The target was an HPt domain-containing protein from Mariniradius, possibly just one domain of it: MSTNPPPVNFDRVEEMAEGDADFRAELISALFKSLSELKEKYLEGAEKHDLEILSQIRHKVKPALALFEIQTVESIIQEGKQILQNQGFGEAFLEHLAQFLDAIDDAVAVVEAELGNTPEA

The starting binder was a nanobody: EVQLVESGGGLVQPGGSLRLSCAASGGTGRSYAIGWFRQAPGKEREFVAAIILSVGVTAYADSVKGRFTISADNSKNTAYLQMNSLKPEDTAVYYCAKGDRGRATDWGQGTLVTVSS

Predicted complex (target, then binder):
């Protein structure tokens, strides 16, 4: 079994869409918007050292990450919460932020590519 | 693998300033933090400041906040540590390092900063 999970597993999207191409496109678009907002707000909170911004975006995206089973990003933001609670905005948080940037960029790129392949009728 | 080269250390009087450089090479386009650490004789290495080169997000140890500024020139893959209002307790070998979540995986050779009358 592979130990390298993909950035996004589209099997969950296919299950929910049940062959409905329009609904599939809506799901992928909603996922793209959610991941894009996560990246934007997480960076804003990190730049400002603003725990409330980070907490709000973690809470807001949690249903989408769970629904679409985006486990790598979900795990990373949960680890960031623990780092902030224990160590604040220090070296460990910046190392975490670098991992988050790679993970979110990988996920956004995959979803964006899938969005470009979806019919729009 | 990232190679790191520090420069800019030297002797300075209390209240003086120095600017350290950390040039990174061999990078892969993945995000990483570059951190500055220091180790005084007989003491454990301690965190000073860190930056993510690509986005400019920073963090500082409380002991240097307001006196030291970390910055980046992303086009040169270089981090800078501007050290102002230097105190004798800032005397140490300063290392730059690429971090990997709680562990530094690549270290420079170190540059000595001496703050003395």

Residues are numbered sequentially along each chain, not by an antibody scheme. All structures and binding outcomes here were computed, and none was measured experimentally.

The site ran mainly along one target helix, where L94, L97, A98 and L101 formed a hydrophobic strip between acidic E91 and E95 at one end and D102, D105 and D106 at the other. Target L43, E47 and the loop residue G90 lay alongside. The nanobody met this surface with all three CDR loops and its framework. Each candidate was made from the template, the best design up to that point.

## Candidate 1

R30H/T58S, in CDR1 and CDR2, reduced predicted binding. Binder R30 had formed salt bridges with target D102 and D106, whereas the shorter, mostly neutral histidine only grazed D102. Binder S31 also lost a hydrogen bond to D102. Since S58 kept the backbone hydrogen bond to target H49, the combined CDR1 losses seemed the likelier cause.

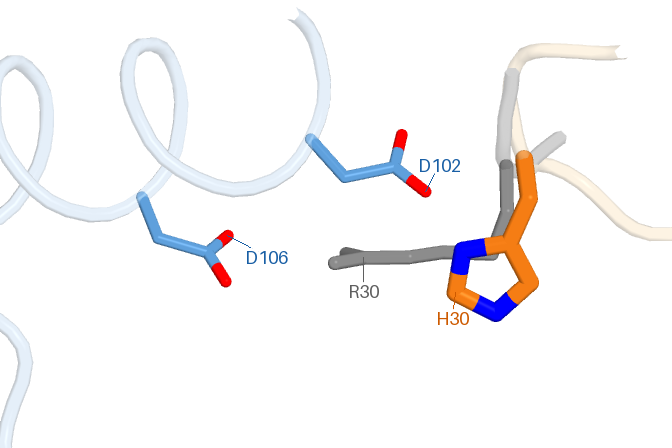
R30H near target D102 and D106, with the old side chain gray, the new one orange and target residues blue. The close-ups each come from a single predicted structure, whose polar contacts are dashed; only those that persist from model to model count as bonds in the text.

## Candidate 2

With Y32N/R103K, in CDR1 and CDR3, predicted binding was reduced. Neither position had much target contact before or after. However, binder R30 and S31 lost contacts with target L101 and D102, suggesting an indirect effect on the shape of CDR1.

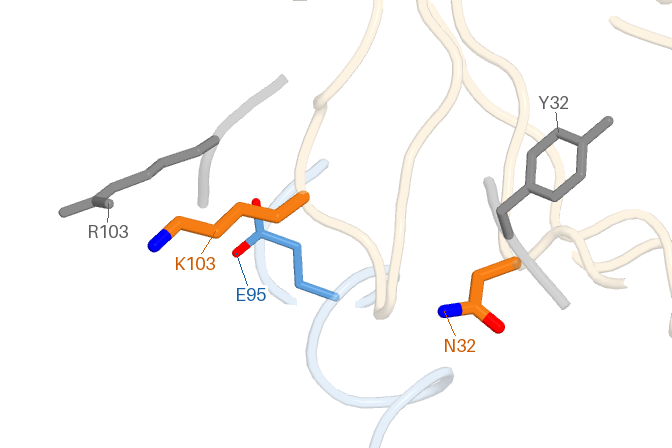
R103K and Y32N with target E95, the old binder overlaid on the new pose.

## Candidate 3

Predicted binding was greatly reduced by R30Q/R101Y. The arginines had paired with target D102 and D106 and rested against target Q99, respectively. Removing two positive charges may have suited this acidic surface poorly, but no reliable pose emerged to explain the result.

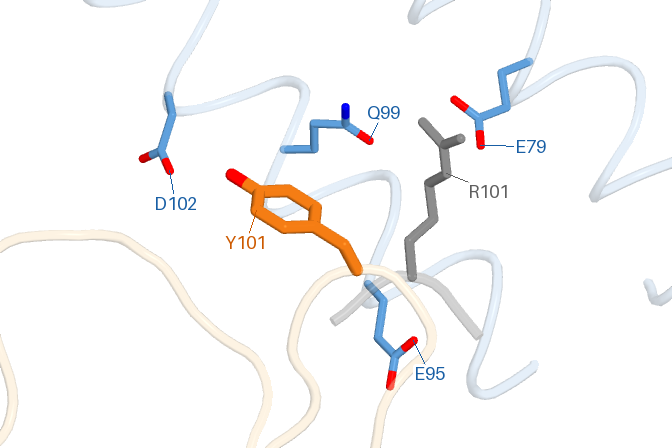
R101Y with target E95, Q99 and D102.

## Candidate 4

S31F/A59W sharply reduced predicted binding. Binder S31 had fitted against target A98, L101 and D102, and A59 in CDR2 against target G90 and L94. The new binder could not be placed with confidence, so crowding by either ring remained conjecture.

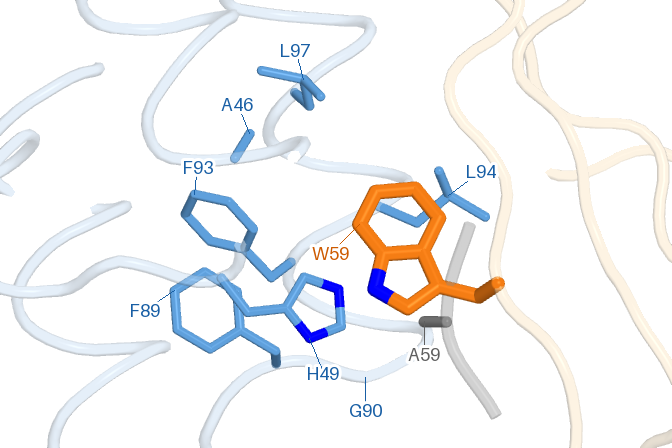
A59W with target F89, G90, F93 and L94.

## Candidate 5

I52W/R101N left predicted binding much reduced. In CDR2, tryptophan covered the same hydrophobic strip as isoleucine, but the pose shifted and binder S31 stopped packing against target A98 and L101. Binder N101 also gave up the contact with target Q99. The bulky ring may have displaced the nanobody, and new polar contacts elsewhere did not compensate.

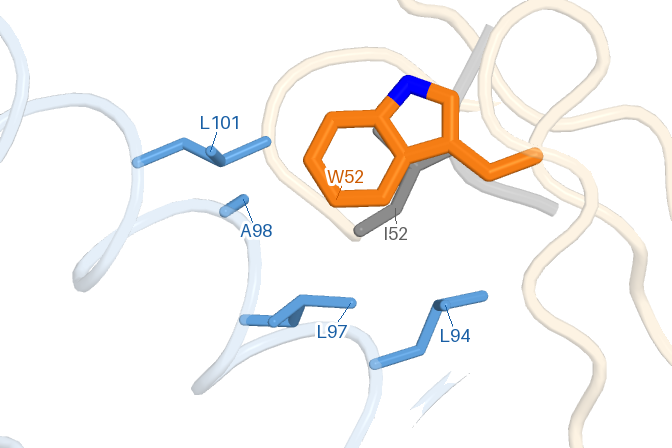
I52W against target L94, L97, A98 and L101.

## Candidate 6

A33I/V57I/G99K, one swap in each CDR, improved predicted binding. Binder I33 reached target L94, E95 and A98, where alanine had only brushed L94. I57 added target L43 and L94 to valine's contacts, and K99 formed salt bridges with target E91 and E95. Binder R101 gained a salt bridge to target D102, although T58 lost its bond to target H49. Fuller packing and complementary charge probably helped, but no swap was isolated. All three entered the template.

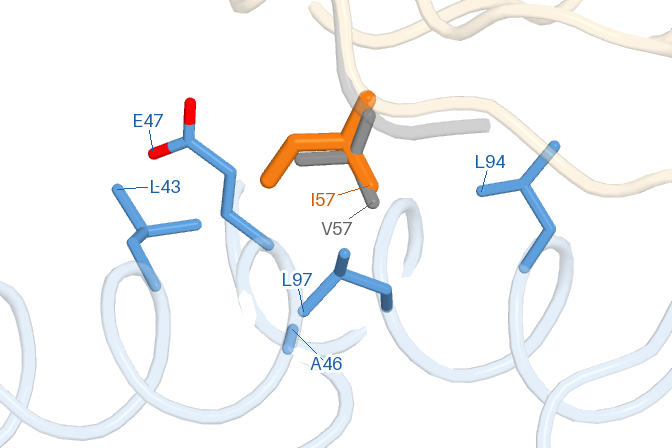
V57I among target L43, A46, E47, L94 and L97.

## Candidate 7

Predicted binding improved with I34L/L53M, and both swaps were carried forward. Neither position, in CDR1 and CDR2 respectively, held a stable contact with the target before or after, so the contacts did not explain the gain.

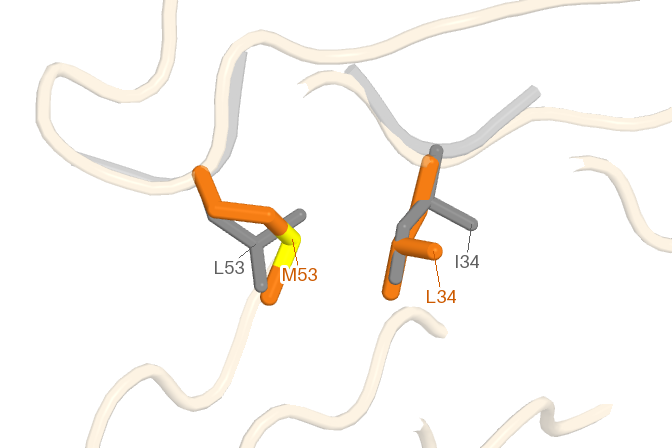
I34L and L53M, with no target residue near enough to draw.

## Candidate 8

S31N/I51V improved predicted binding and became the template. Binder N31 gave up serine's packing on target A98 and its backbone bond to D102, but stayed against L101 and hydrogen-bonded to both D102 and D105. Position 51 remained at the fringe of target L94. The longer amide spanning two acids was a plausible cause, though it was not tested alone.

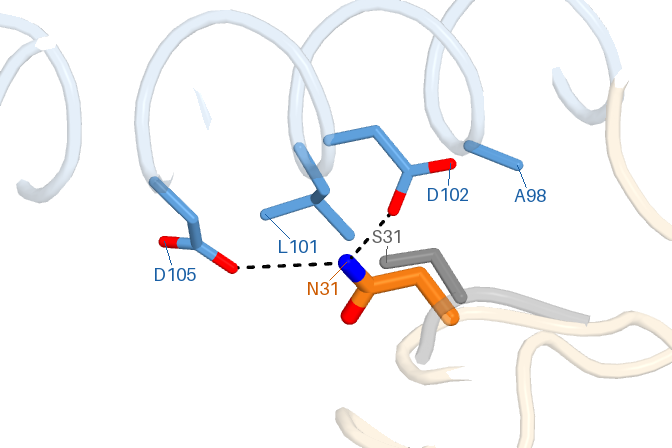
S31N beside target A98, L101, D102 and D105.

## Candidate 9

After I33P/V51F/V55T, predicted binding was greatly reduced. The contacts offered no explanation: P33 still met target L94, E95 and A98, F51 grazed L94, and T55 lay against L101. Proline might have strained CDR1, or the added bulk or polarity might have unsettled CDR2.

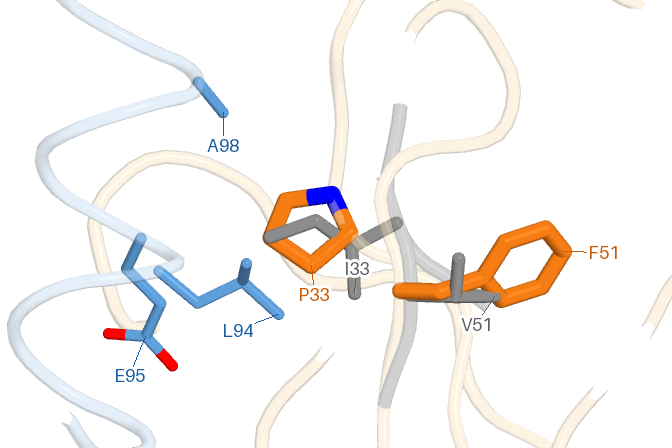
I33P and V51F with target L94, E95 and A98.

## Candidate 10

I33F/I52F strongly reduced predicted binding. Binder position 33 lost target A98, position 52 lost target L94, and N31 no longer bonded to target D105. Despite some gains elsewhere, the rigid rings seemed to fit the helix less well than the pair of isoleucines.

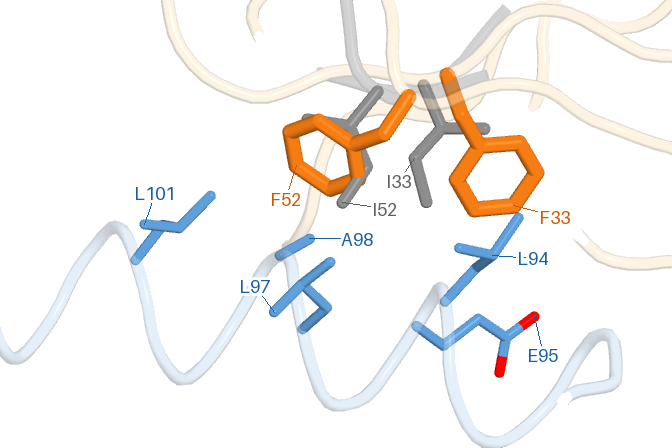
I52F and I33F along target L94, E95, L97, A98 and L101.

## Candidate 11

The CDR2 swaps I52L/I57F reduced predicted binding. L52 no longer reached target L101, while F57 traded target L43 and E47 for A46, F89, F93 and L94. Binder R101 also lost its salt bridge to target D102. Where the hydrophobic contact fell apparently mattered more than its extent.

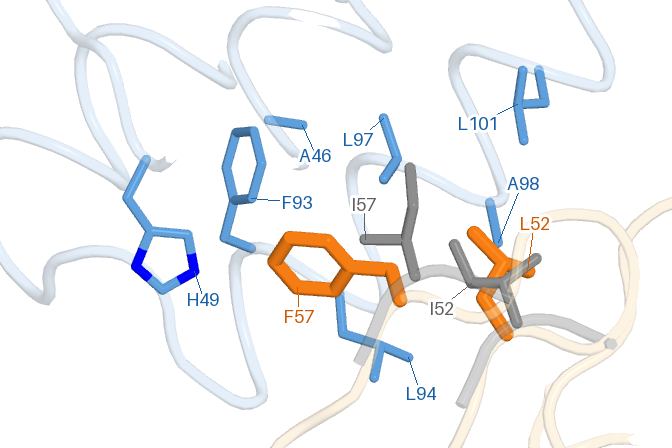
I57F and I52L with target A46, F93, L94, L97 and L101.

## Candidate 12

With V51K/I52Y, predicted binding was severely reduced. Binder I52 had covered the hydrophobic strip, with V51 hardly touching it, and no dependable pose was found for their replacements. A charge at a normally inward-facing position, or a large ring on the strip, could have been responsible.

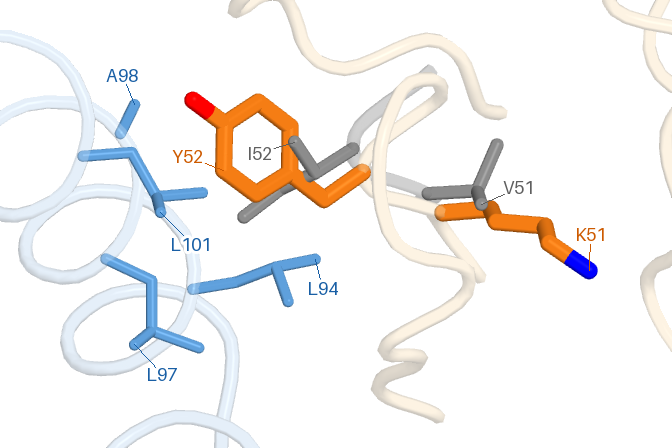
I52Y and V51K with target L94, L97, A98 and L101.

## Candidate 13

R30S/N31L/I52V reduced predicted binding. S30 made no lasting target contact, and L31 packed against target A98, L101 and D102 without asparagine's hydrogen bonds. The smaller V52 retained only target L94. Thinner coverage of the strip and lost polar bonds may both have contributed.

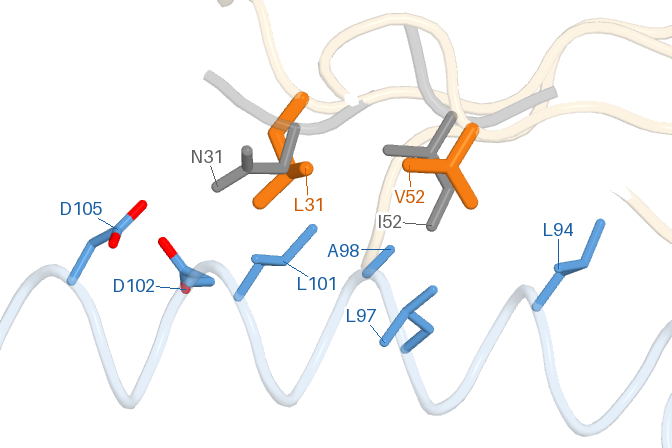
N31L and I52V near target L94, A98, L101, D102 and D105.

## Candidate 14

Predicted binding was reduced for R30H/N31W. H30 lost arginine's salt bridges, while W31 spread over target A98, L101, D102 and D105, bonding to D105 and the L101 backbone. That broader contact apparently failed to offset the losses, which included asparagine's bond to target D102 and binder V55's packing against L101.

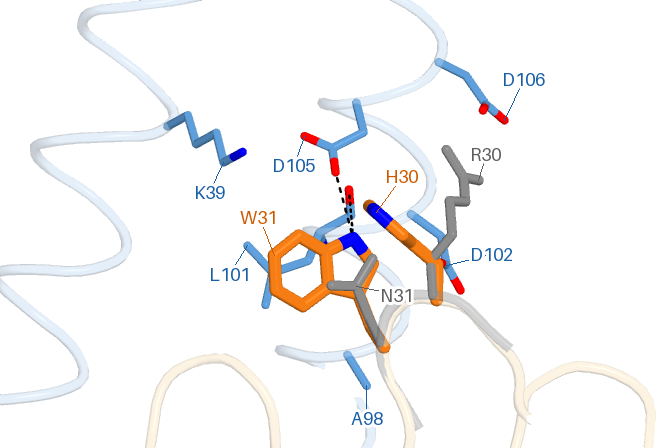
N31W and R30H with target L101, D102, D105 and D106.

## Candidate 15

N31Y/I33L left predicted binding essentially unchanged, and the template was kept. Y31 lay across target A98, L101, D102 and D105 and preserved the hydrogen bond to D105. Meanwhile, binder L33 lost target A98 and I52 lost target L101, so gains and losses may have cancelled.

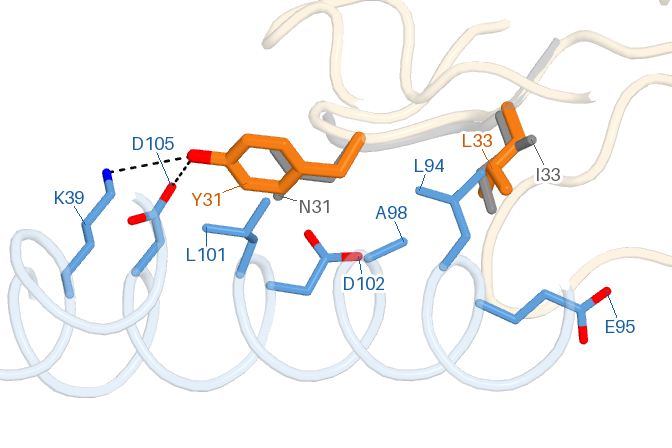
N31Y and I33L with target L94, A98, L101 and D105.

## Candidate 16

A large reduction in predicted binding followed N31L/I52F. L31 still touched target L101, but its side chain could not hydrogen-bond to D102 or D105. As in candidate 10, F52 lost target L94 and binder V55 came away from L101, a recurrence suggesting that phenylalanine sat poorly on the strip.

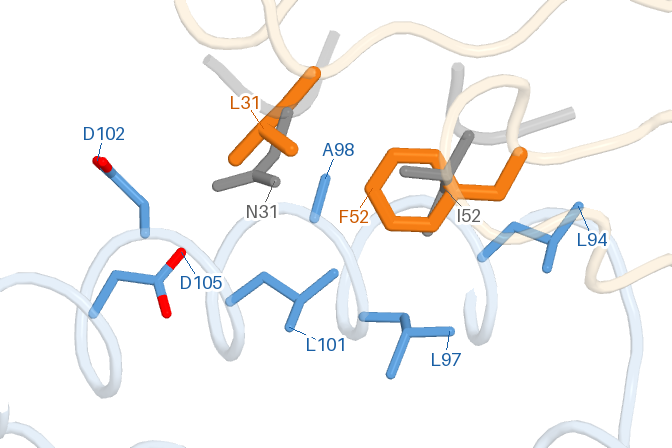
I52F and N31L with target L94, L101, D102 and D105.

## Candidate 17

R30S/A59Y/R101F greatly reduced predicted binding. Both arginines' salt bridges to the target's D102/D106 patch disappeared, although F101 still lay against target Q99. Y59 kept target G90 but exchanged L94 for F89. Lost charge, added bulk at position 59, or both could have accounted for the result.

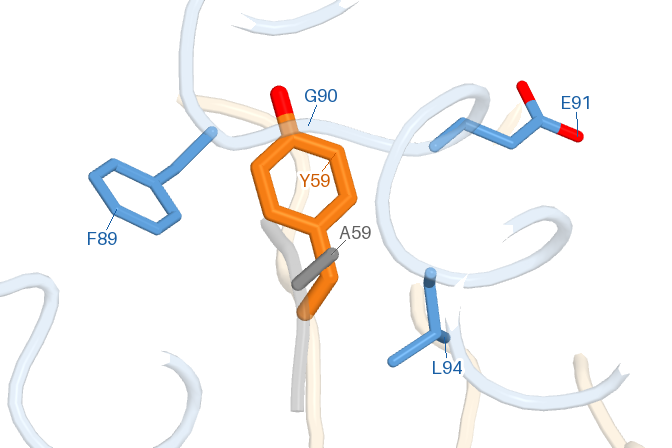
A59Y beside target F89, G90, E91 and L94.

## Candidate 18

Predicted binding was about unchanged with R30S/I57V, and neither swap was adopted. S30 lost the salt bridges, and V57 traded target L43 for L94. However, binder N31 gained a backbone bond to target D102, V55 picked up target L43, and K99 packed against target E95. These adjustments may have compensated, and they suggested that R30 was replaceable in some settings.

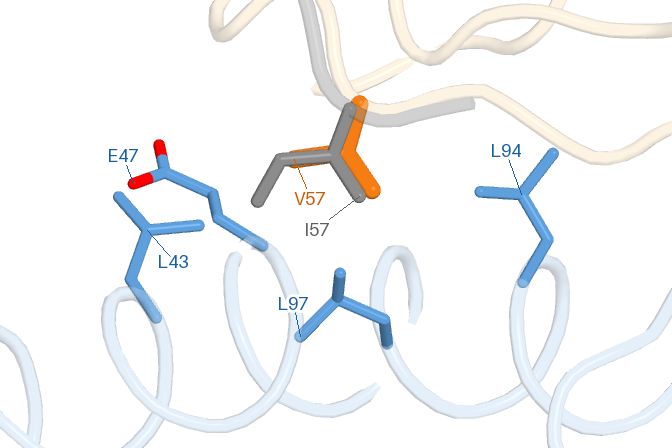
I57V among target L43, E47, L94 and L97.

## The best design and what the predictions favored

Candidate 8 was best overall, carrying S31N/A33I/I34L/I51V/L53M/V57I/G99K. Its interface was confidently modelled, and its predicted binding was greatly improved over the start.

Its sequence was: EVQLVESGGGLVQPGGSLRLSCAASGGTGRNYILGWFRQAPGKEREFVAAVIMSVGITAYADSVKGRFTISADNSKNTAYLQMNSLKPEDTAVYYCAKKDRGRATDWGQGTLVTVSS

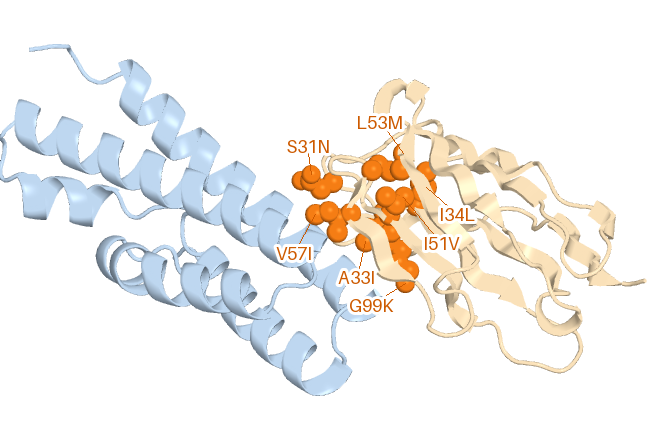
The final complex, with the target pale blue, the binder pale orange and side chains that differ from the start as orange spheres.

The predictions favored medium-sized aliphatic side chains over the target's hydrophobic strip. Binder I52 spanned target L94, L97, A98 and L101, flanked by binder I33, V55 and I57. Every candidate that replaced I52 had reduced predicted binding, most severely with aromatics, though each also carried other swaps. Leucine at 33 and valine at 57 were tolerated in the combinations tried. A small A59 sat against target G90 and L94, while framework F37 and F47, never varied, rested on target E91.

At the acidic ends, the predictions favored positive charge and hydrogen-bond donors: binder K99 for target E91 and E95, R101 for target D102, N31 for target D102 and D105, and R30 for target D102 and D106. Tyrosine at 31 and serine at 30 each appeared in a candidate with unchanged predicted binding. Binder L34 and M53 were worth keeping as a pair, despite having no steady target contact.

The choices to avoid, as far as combined swaps could show, were aromatic rings at binder positions 52 and 59, bulk or charge at 51, proline or phenylalanine at 33, and removing R30 and R101 together.